# Helix and loop variants of a minibinder against ribosomal protein uL13

The target is bacterial large ribosomal subunit protein uL13: MKTANLRTEYTKAPEISRKWFVIDAKGQSLGRIASEAAFILQGKHKPSYTPHLDDGDFVVVINAYDFILTGRKASTKVYRHHTGFPGGLKEVKHSLMMQKKPWFPLEKAVKAMLPKNKLARRMIKKLILVEGSEFKNSHSNMIIQYKI

The starting design is a 67-residue helical minibinder: SEEILEIIIQLGKKLISYLGGNDKEKAREVRDEIRLYYGYGQEIVRLYDKRDYNGIMQVMTRVADSQ

The two are predicted to dock like this:
Amino acid sequence: MKTANLRTEYTKAPEISRKWFVIDAKGQSLGRIASEAAFILQGKHKPSYTPHLDDGDFVVVINAYDFILTGRKASTKVYRHHTGFPGGLKEVKHSLMMQKKPWFPLEKAVKAMLPKNKLARRMIKKLILVEGSEFKNSHSNMIIQYKI
Amino acid sequence: SEEILEIIIQLGKKLISYLGGNDKEKAREVRDEIRLYYGYGQEIVRLYDKRDYNGIMQVMTRVADSQ
């Protein structure tokens, strides 16, 4: 009885009410944006924070590609992957990545700051990147501007 | 099948981004692309017609859980 109730209450929370937070990335460091987004996605901003549940909120990043890299990272940041061919380690400089997949640096940075577990797969899906400066949610009046 | 589910999630994110960003033409293009995915895609389109942002995000959560 109690074990079944604990499992039901702990691992399934189908009716979590979620808010929408907007972060403006313009002029902010990549790491700062990513850490604040990850904080909200995990639900750590809530007094009821429960680490084994996906009870975080939605995060919308406006001006999502107008962040800055601070220090020497602006000239030295690379993204690495393996192609599967012999000699197949590939490196892509940040400047080229922003041309090809402009969403990738911020998504990767946020993902790196989330727990390494199954809940993080759901948390990252609640991250929305908007290139422009406008985001409205006509269905909900619970859009919160989050100042960094 | 996992590839198809990831495509649905990325299209759903694009749909929310374009709707919220008031890019009606791109939102409509993404809606039409999503409609091609029976089941989850058609559910997202119905929710798009109602402007139910929370509903669309919930569908994407269910898609992620099925992976």
């Amino acid at each position: 009885m109690k074990t079944a109730n604990l499992r039901t209450e702990y691992t399934k929370a189908p009716e979590i009410s979620r808010k929408w937070f907007v972060i403006d990335a313009k002029g902010q460091s990549l790491g700062r944006i990513a850490s604040e987004a990850a904080f909200i996605l995990q639900g750590k901003h809530k007094p009821s924070y429960t680490p084994h549940l996906d009870d975080g909120d939605f995060v919308v990043v406006i001006n999502a590609y107008d962040f800055i890299l601070t220090g020497r990272k602006a000239s030295t940041k690379v993204y690495r992957h393996h192609t599967g061919f012999p000699g197949g380690l590939k490196e892509v400089k940040h400047s080229l990545m922003m041309q090809k997949k402009p969403w990738f640096p911020l998504e990767k940075a946020v993902k790196a700051m989330l727990p390494k577990n199954k809940l993080a797969r759901r948390m990252i899906k609640k991250l929305i990147l908007v290139e422009g400066s406008e985001f409205k949610n006509s269905h909900s009046n619970m859009i919160i501007q989050y100042k960094i | 099948s996992e590839e198809i589910l990831e495509i649905i999630i990325q299209l759903g994110k694009k749909l929310i981004s374009y709707l919220g960003g008031n890019d009606k033409e791109k939102a409509r293009e993404v809606r039409d692309e999503i409609r091609l995915y029976y089941g989850y895609g058609q559910e997202i389109v119905r929710l798009y017609d109602k402007r139910d942002y929370n509903g669309i995000m919930q569908v994407m959560t269910r898609v992620a859980d099925s992976q």

The site on uL13 centres on a hydrophobic patch formed by the strand residues Trp20, Phe58 and Ile128 and the loop residue Phe135. It is bordered by a basic helical segment carrying Arg122, Lys125 and Lys126, and by accessible main chain running from Leu127 into the following loop. The binder lays helices 1 and 4 across this surface.

All structures and outcomes here are computed, with changes in binding judged from predicted complexes and never measured at the bench. Each design is built on the best one so far, the baseline, and compared with it.

## Helix 4 and the loop leading into it

The first design combines Arg51Val, Asp52Thr and Thr61Lys, and it ranks far lower than the starting sequence. In the baseline, binder Arg51 grazes target Ser138 and His139, Asp52 has no lasting partner, and Thr61 just reaches target Arg122. The variant cannot be placed reliably on uL13. A lysine at 61 might be repelled by the basic segment, or the altered loop might misposition helix 4, but the replacements cannot be judged separately.

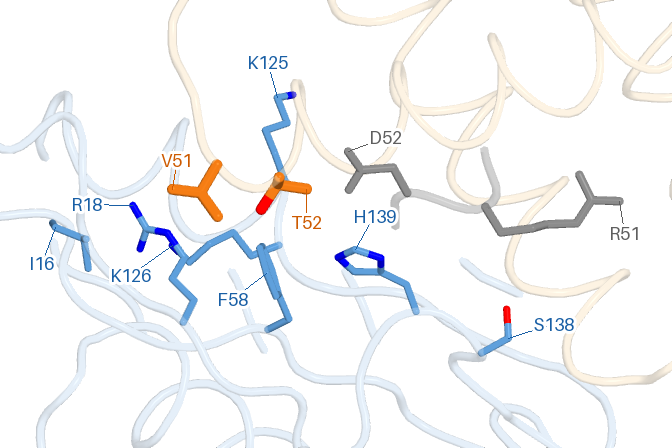
Arg51Val and Asp52Thr laid onto the baseline pose near target Ser138 and His139, with old side chains gray, new ones orange and target residues blue. Each close-up shows one of several predicted models, with close polar atoms joined by dashes; the discussion ignores those that don't recur across predictions.

With Met57Gln alone, predicted affinity decreases sharply. The binder's methionine lies against target Trp20, Phe58, Lys126 and Ile128, whereas the glutamine variant has no dependable binding geometry. The two side chains are similar in length, so the likely problem is polarity: an amide gives up its water on entering this largely hydrophobic patch and gets little in return.

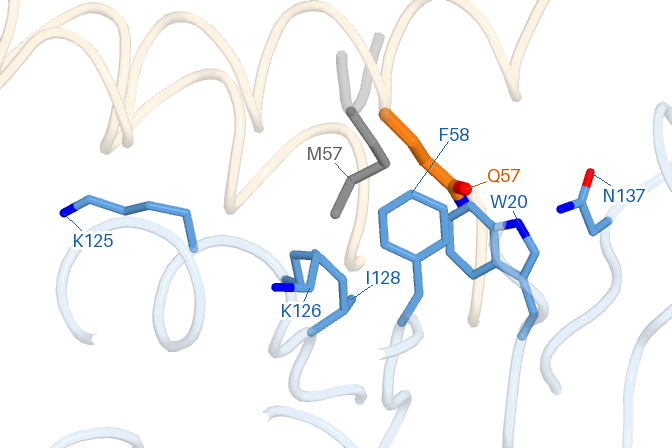
Met57Gln laid onto the baseline pose, with target Trp20, Phe58, Lys126 and Ile128.

## Helix 1 and the loop that follows

Asn22Tyr, in the loop after helix 1, is inferior by the score. The asparagine only brushes target Glu134, while the tyrosine rests against both Glu134 and Lys136, and binder Tyr53 picks up target Ser138. These added contacts do not explain the decline, though they show that touching more of the target need not help.

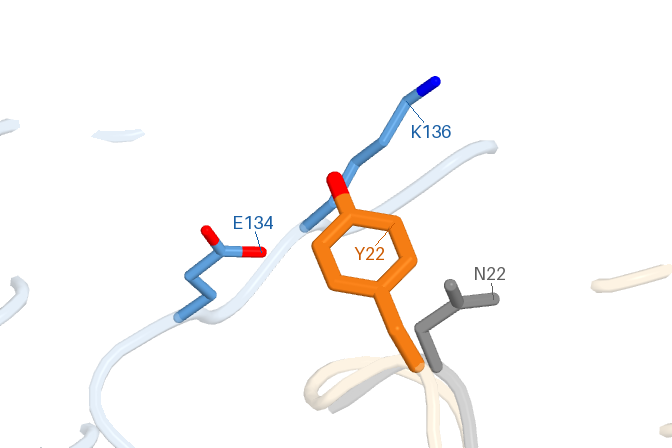
Asn22Tyr beside target Glu134 and Lys136.

The next replacement is Ile16Gly, and the modelled interface deteriorates severely. Binder Ile16 reaches from helix 1 to target Trp20, Ile128 and Phe135; with glycine there, no convincing complex emerges. Glycine removes the hydrophobic side chain and also tends to loosen a helix, and either effect could contribute.

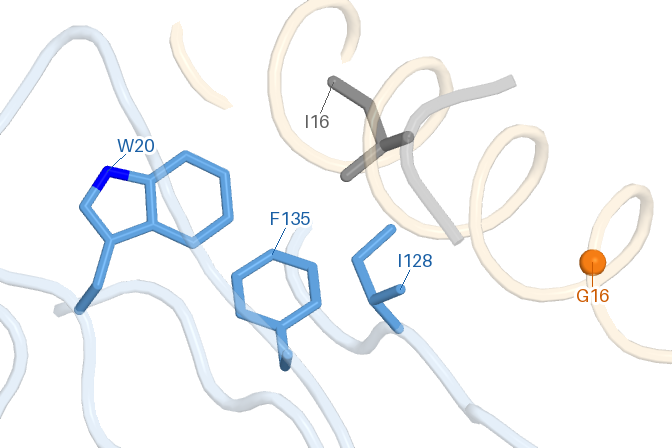
Ile16Gly laid onto the baseline pose, facing target Trp20, Ile128 and Phe135.

Ile9Phe, two turns earlier on the same helix, ranks far higher. The isoleucine contacts target Lys125, and the phenylalanine keeps that contact while extending to target Phe58, plausibly tying helix 1 into the aromatic patch.

The pose shifts as well. Binder Lys13 gives up its salt bridge to target Glu107, its hydrogen bond to the Ile124 backbone and its packing against Lys125, and bonds to the Lys125 backbone instead. Binder Gly20 gains a main-chain hydrogen bond with target Glu134, against which binder Asn22 now settles. The benefit may therefore come from the reseating as much as from the ring itself. This design becomes the baseline.

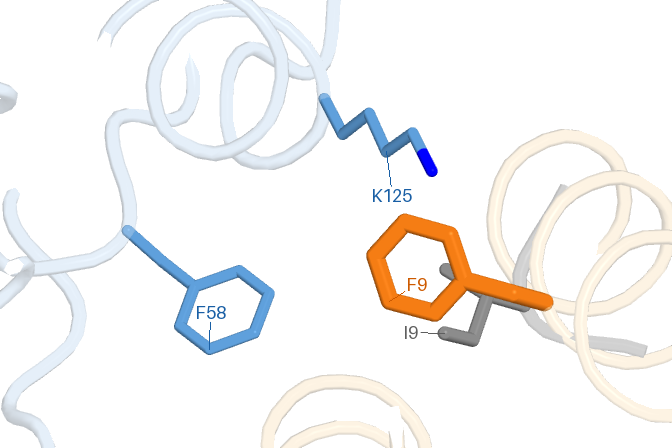
Ile9Phe with target Phe58 and Lys125, the old binder laid onto the new pose.

On that background, Leu19Gly is predicted to bind worse. The leucine only skims target Glu134, and the glycine is similarly marginal near Glu134 and Lys136. Although binder Glu6 gains packing against target Lys125, binder Ile16 loses target Ile128, and binder Ser17 and Gly20 lose their hydrogen bonds to the target backbone at Leu129 and Glu134. A more flexible end to helix 1 would account for those losses.

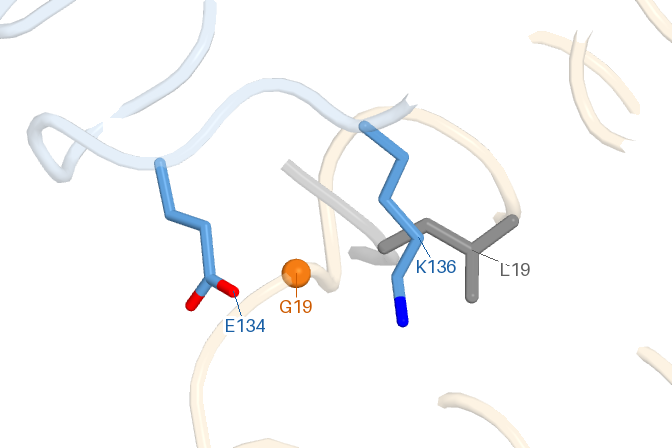
Leu19Gly near target Glu134 and Lys136.

## The C-terminal end of helix 4

Predicted affinity increases with the replacement Ala64Tyr. In the baseline pose, the alanine hardly reaches target Phe58. The tyrosine lies among target Arg18, Asp54, Phe58, Arg122 and Lys126, hydrogen-bonds to Asp54, and exchanges hydrogen bonds with Arg122 that involve the backbone of each residue. A ring with a polar tip seems well suited to this mixed aromatic and charged rim. Tyr64 joins Phe9 in the baseline.

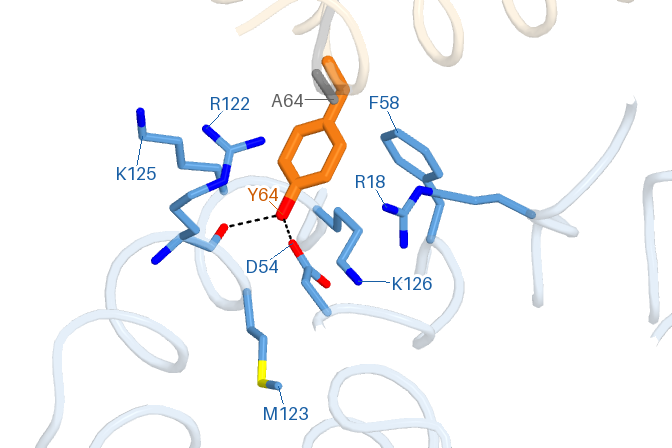
Ala64Tyr among target Arg18, Asp54, Phe58, Arg122 and Lys126.

## Both contact helices and positions away from the site

Leu19Ile, Gly21Ser and Val45Ala together leave the ranking about where it was. Before and after, binder position 19 lightly touches target Glu134, position 21 stays at the fringe of target Val130 and Gly132, and position 45 on helix 3 has no persistent target contact. The interface is essentially unaltered, and the baseline stands.

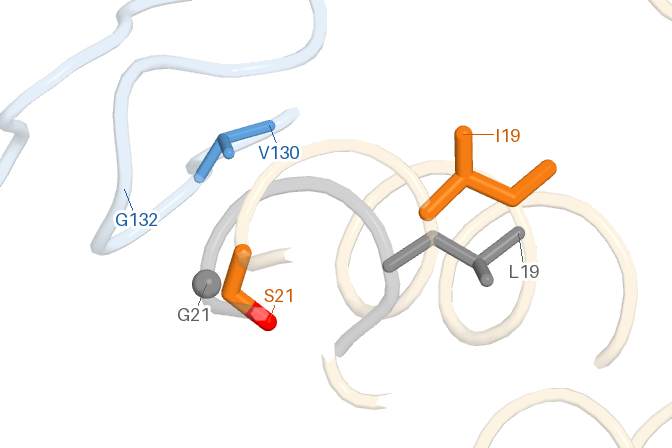
Gly21Ser and Leu19Ile, with target Val130 and Gly132.

A design carrying Glu6Tyr, Met57Thr and Thr61Phe is predicted to bind far worse. Binder position 6 trades a salt bridge with target Lys125 for a glancing contact. Binder Met57, which in this baseline spans target Trp20, Phe135 and Ile143, shrinks to a threonine that reaches only Trp20. At binder position 61, phenylalanine keeps the contacts with target Arg18 and Phe58 and adds packing against Lys19 and Trp20, but forfeits the threonine's hydrogen bond to Trp20.

Elsewhere, binder Lys13 loses its bond to the target Leu127 backbone, and binder Gln58 leaves target Met142. The earlier glutamine result makes the loss of Met57 a reasonable suspect, although any of the three replacements could contribute.

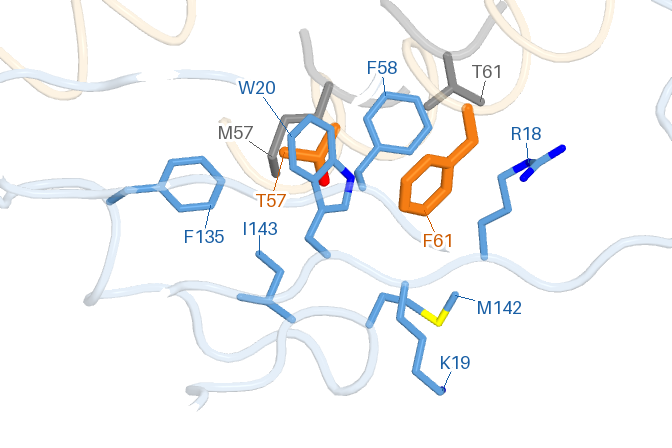
Thr61Phe and Met57Thr, with target Arg18, Trp20, Phe58, Phe135 and Ile143.

Leu19Ile and Gly21Ser return, this time with Tyr38Pro, and the modelled interface improves. Binder Ile19 now leans on target Phe135, and binder Ser21 hydrogen-bonds to the backbone of target Glu131 and Gly132, where their predecessors make only faint contacts. Loop position 38 has no stable contact with uL13 as either tyrosine or proline.

The same pair forms neither interaction when accompanied by Val45Ala. Proline may help by stiffening the binder's loop, or Val45Ala may mask a benefit of the pair, and these designs cannot distinguish the two explanations. All three replacements enter the baseline.

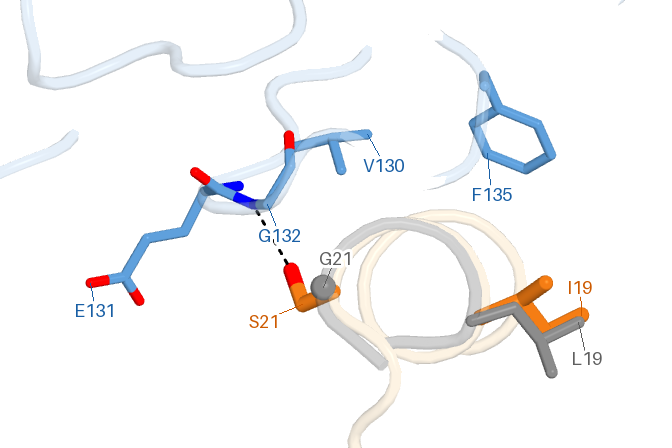
Gly21Ser and Leu19Ile, with target Val130, Glu131, Gly132 and Phe135.

## Side chains along helices 4 and 1

Arg62Lys makes no appreciable difference to predicted affinity. Neither side chain at this helix 4 position holds a contact with the target, and the positive charge is conserved. The baseline keeps its arginine.

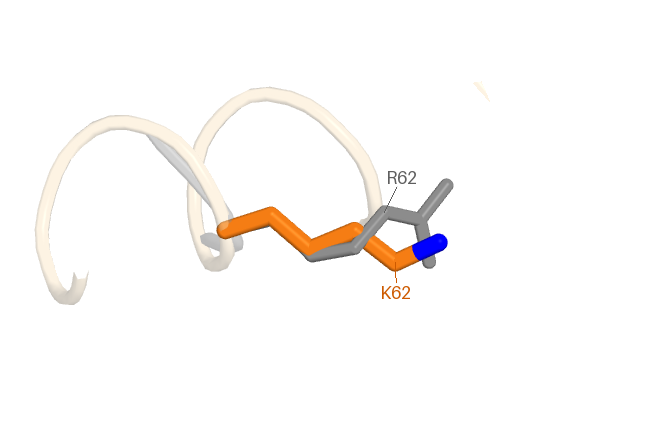
Arg62Lys, with no target residue close enough to be drawn.

The Lys13Trp design ranks lower. The binder's lysine hydrogen-bonds to the backbone of target Lys125 and Leu127 while lying across Ile128. Tryptophan retains the Leu127 bond and covers target Leu127, Ile128 and Leu129, but loses the bond to Lys125. Farther along, binder Ile19 comes off target Phe135 and binder Gly20 loses a main-chain bond to target Ser133, while binder Asn54 gains target Ser140. The bulky indole probably disturbs how the end of helix 1 meets the target loop.

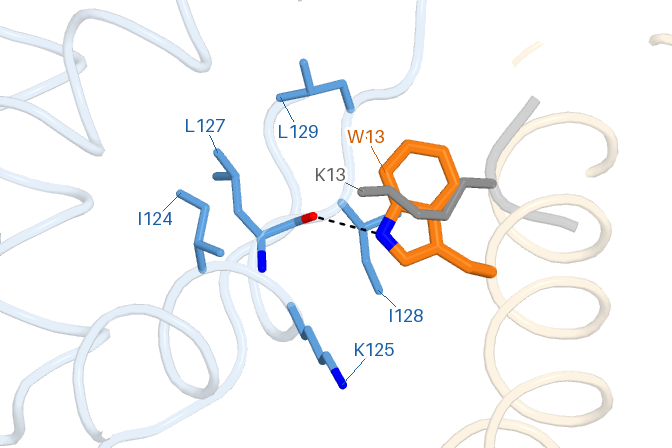
Lys13Trp beside target Lys125, Leu127, Ile128 and Leu129.

Gln58Lys is level with the baseline by the score and is not carried forward. Both side chains lie against target Met142, presumably through their methylene groups, so the change from amide to amine appears to matter little.

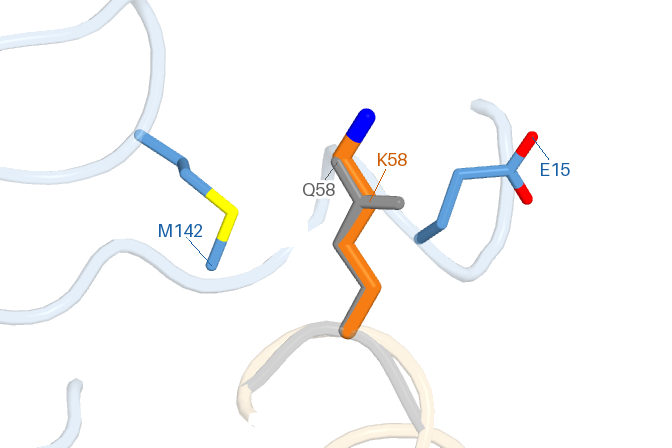
Gln58Lys with target Glu15 and Met142.

## Helix 1 along the target backbone

With Phe9Tyr, the design is predicted to bind about equally well. The ring still sits against target Phe58 and Lys125, and the tyrosine adds a hydrogen bond to the Lys125 backbone. That bond may only repay the cost of desolvating the hydroxyl, leaving the shared aromatic ring as the useful feature. Phe9 stays.

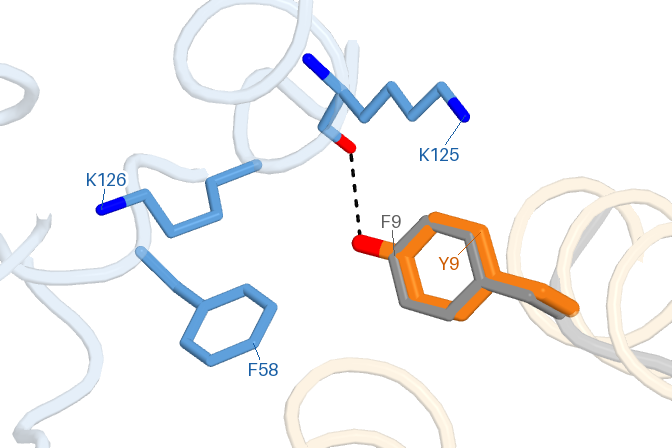
Phe9Tyr with target Phe58, Lys125 and Lys126.

Ser17Val ranks about the same as the baseline. The serine's hydrogen bond to the target Leu129 backbone gives way to light contacts with target Ile128, Leu129 and Val130. Binder Lys13 and Ser21 also lose their bonds to the backbone of target Leu127 and Glu131, respectively. It is not evident from the contacts why these losses cost so little. Serine is retained.

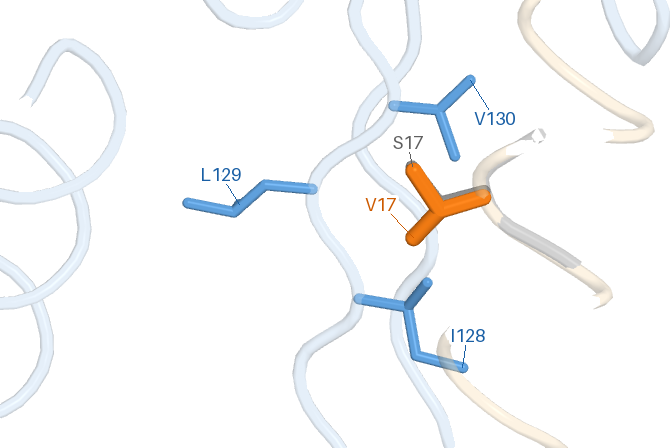
Ser17Val next to target Ile128, Leu129 and Val130.

For Ser21Pro, predicted affinity decreases. The serine bonds to the backbone of target Glu131 and Gly132, whereas proline merely grazes Gly132. Binder Ser17 loses its bond to target Leu129, and binder Gly20 its main-chain bonds to target Ser133 and Glu134. New contacts from binder Asn54 to target Ser140 and from binder Met57 to target Met142 do not compensate. Proline has neither a hydroxyl nor a backbone NH, and its ring probably distorts the end of the helix.

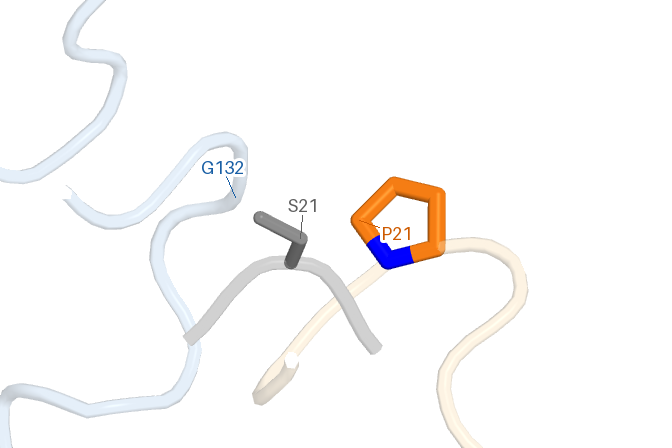
Ser21Pro near target Gly132, the old binder laid onto the new pose.

## The whole interface

The best design carries Ile9Phe, Leu19Ile, Gly21Ser, Tyr38Pro and Ala64Tyr. It ranks far higher than the start, and its interface is predicted with confidence.

Its sequence is: SEEILEIIFQLGKKLISYIGSNDKEKAREVRDEIRLYPGYGQEIVRLYDKRDYNGIMQVMTRVYDSQ

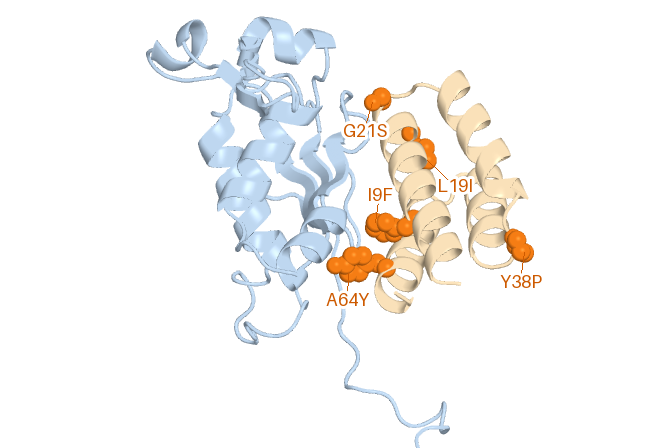
The final complex, with the target pale blue, the binder pale orange and the side chains that differ from the start as orange spheres.

The predictions favor a binder that covers the hydrophobic patch of uL13 with substantial nonpolar side chains: Ile16 and Met57 over target Trp20 and Phe135, and phenylalanine or tyrosine at position 9 against target Phe58 and Lys125. At the rim they favor tyrosine at binder position 64, where it can both pack and hydrogen-bond near target Asp54 and Arg122. Binder Glu6 and Asp65 form salt bridges with target Lys125 and Arg18, and binder Thr61 bonds to target Trp20, though none of these is tested alone.

Along the target backbone from Lys125 to Glu134, the preferred arrangement is a slender donor, lysine, at binder position 13, followed by a helix end of Ile19, Gly20 and Ser21, whose contacts depend on the rest of the binder. Binder positions 17, 58 and 62 tolerate the replacements tried. The changes to avoid, as modelled, are glycine at 16 or 19, a polar side chain at 57, a bulky aromatic at 13 or 22, and proline at 21.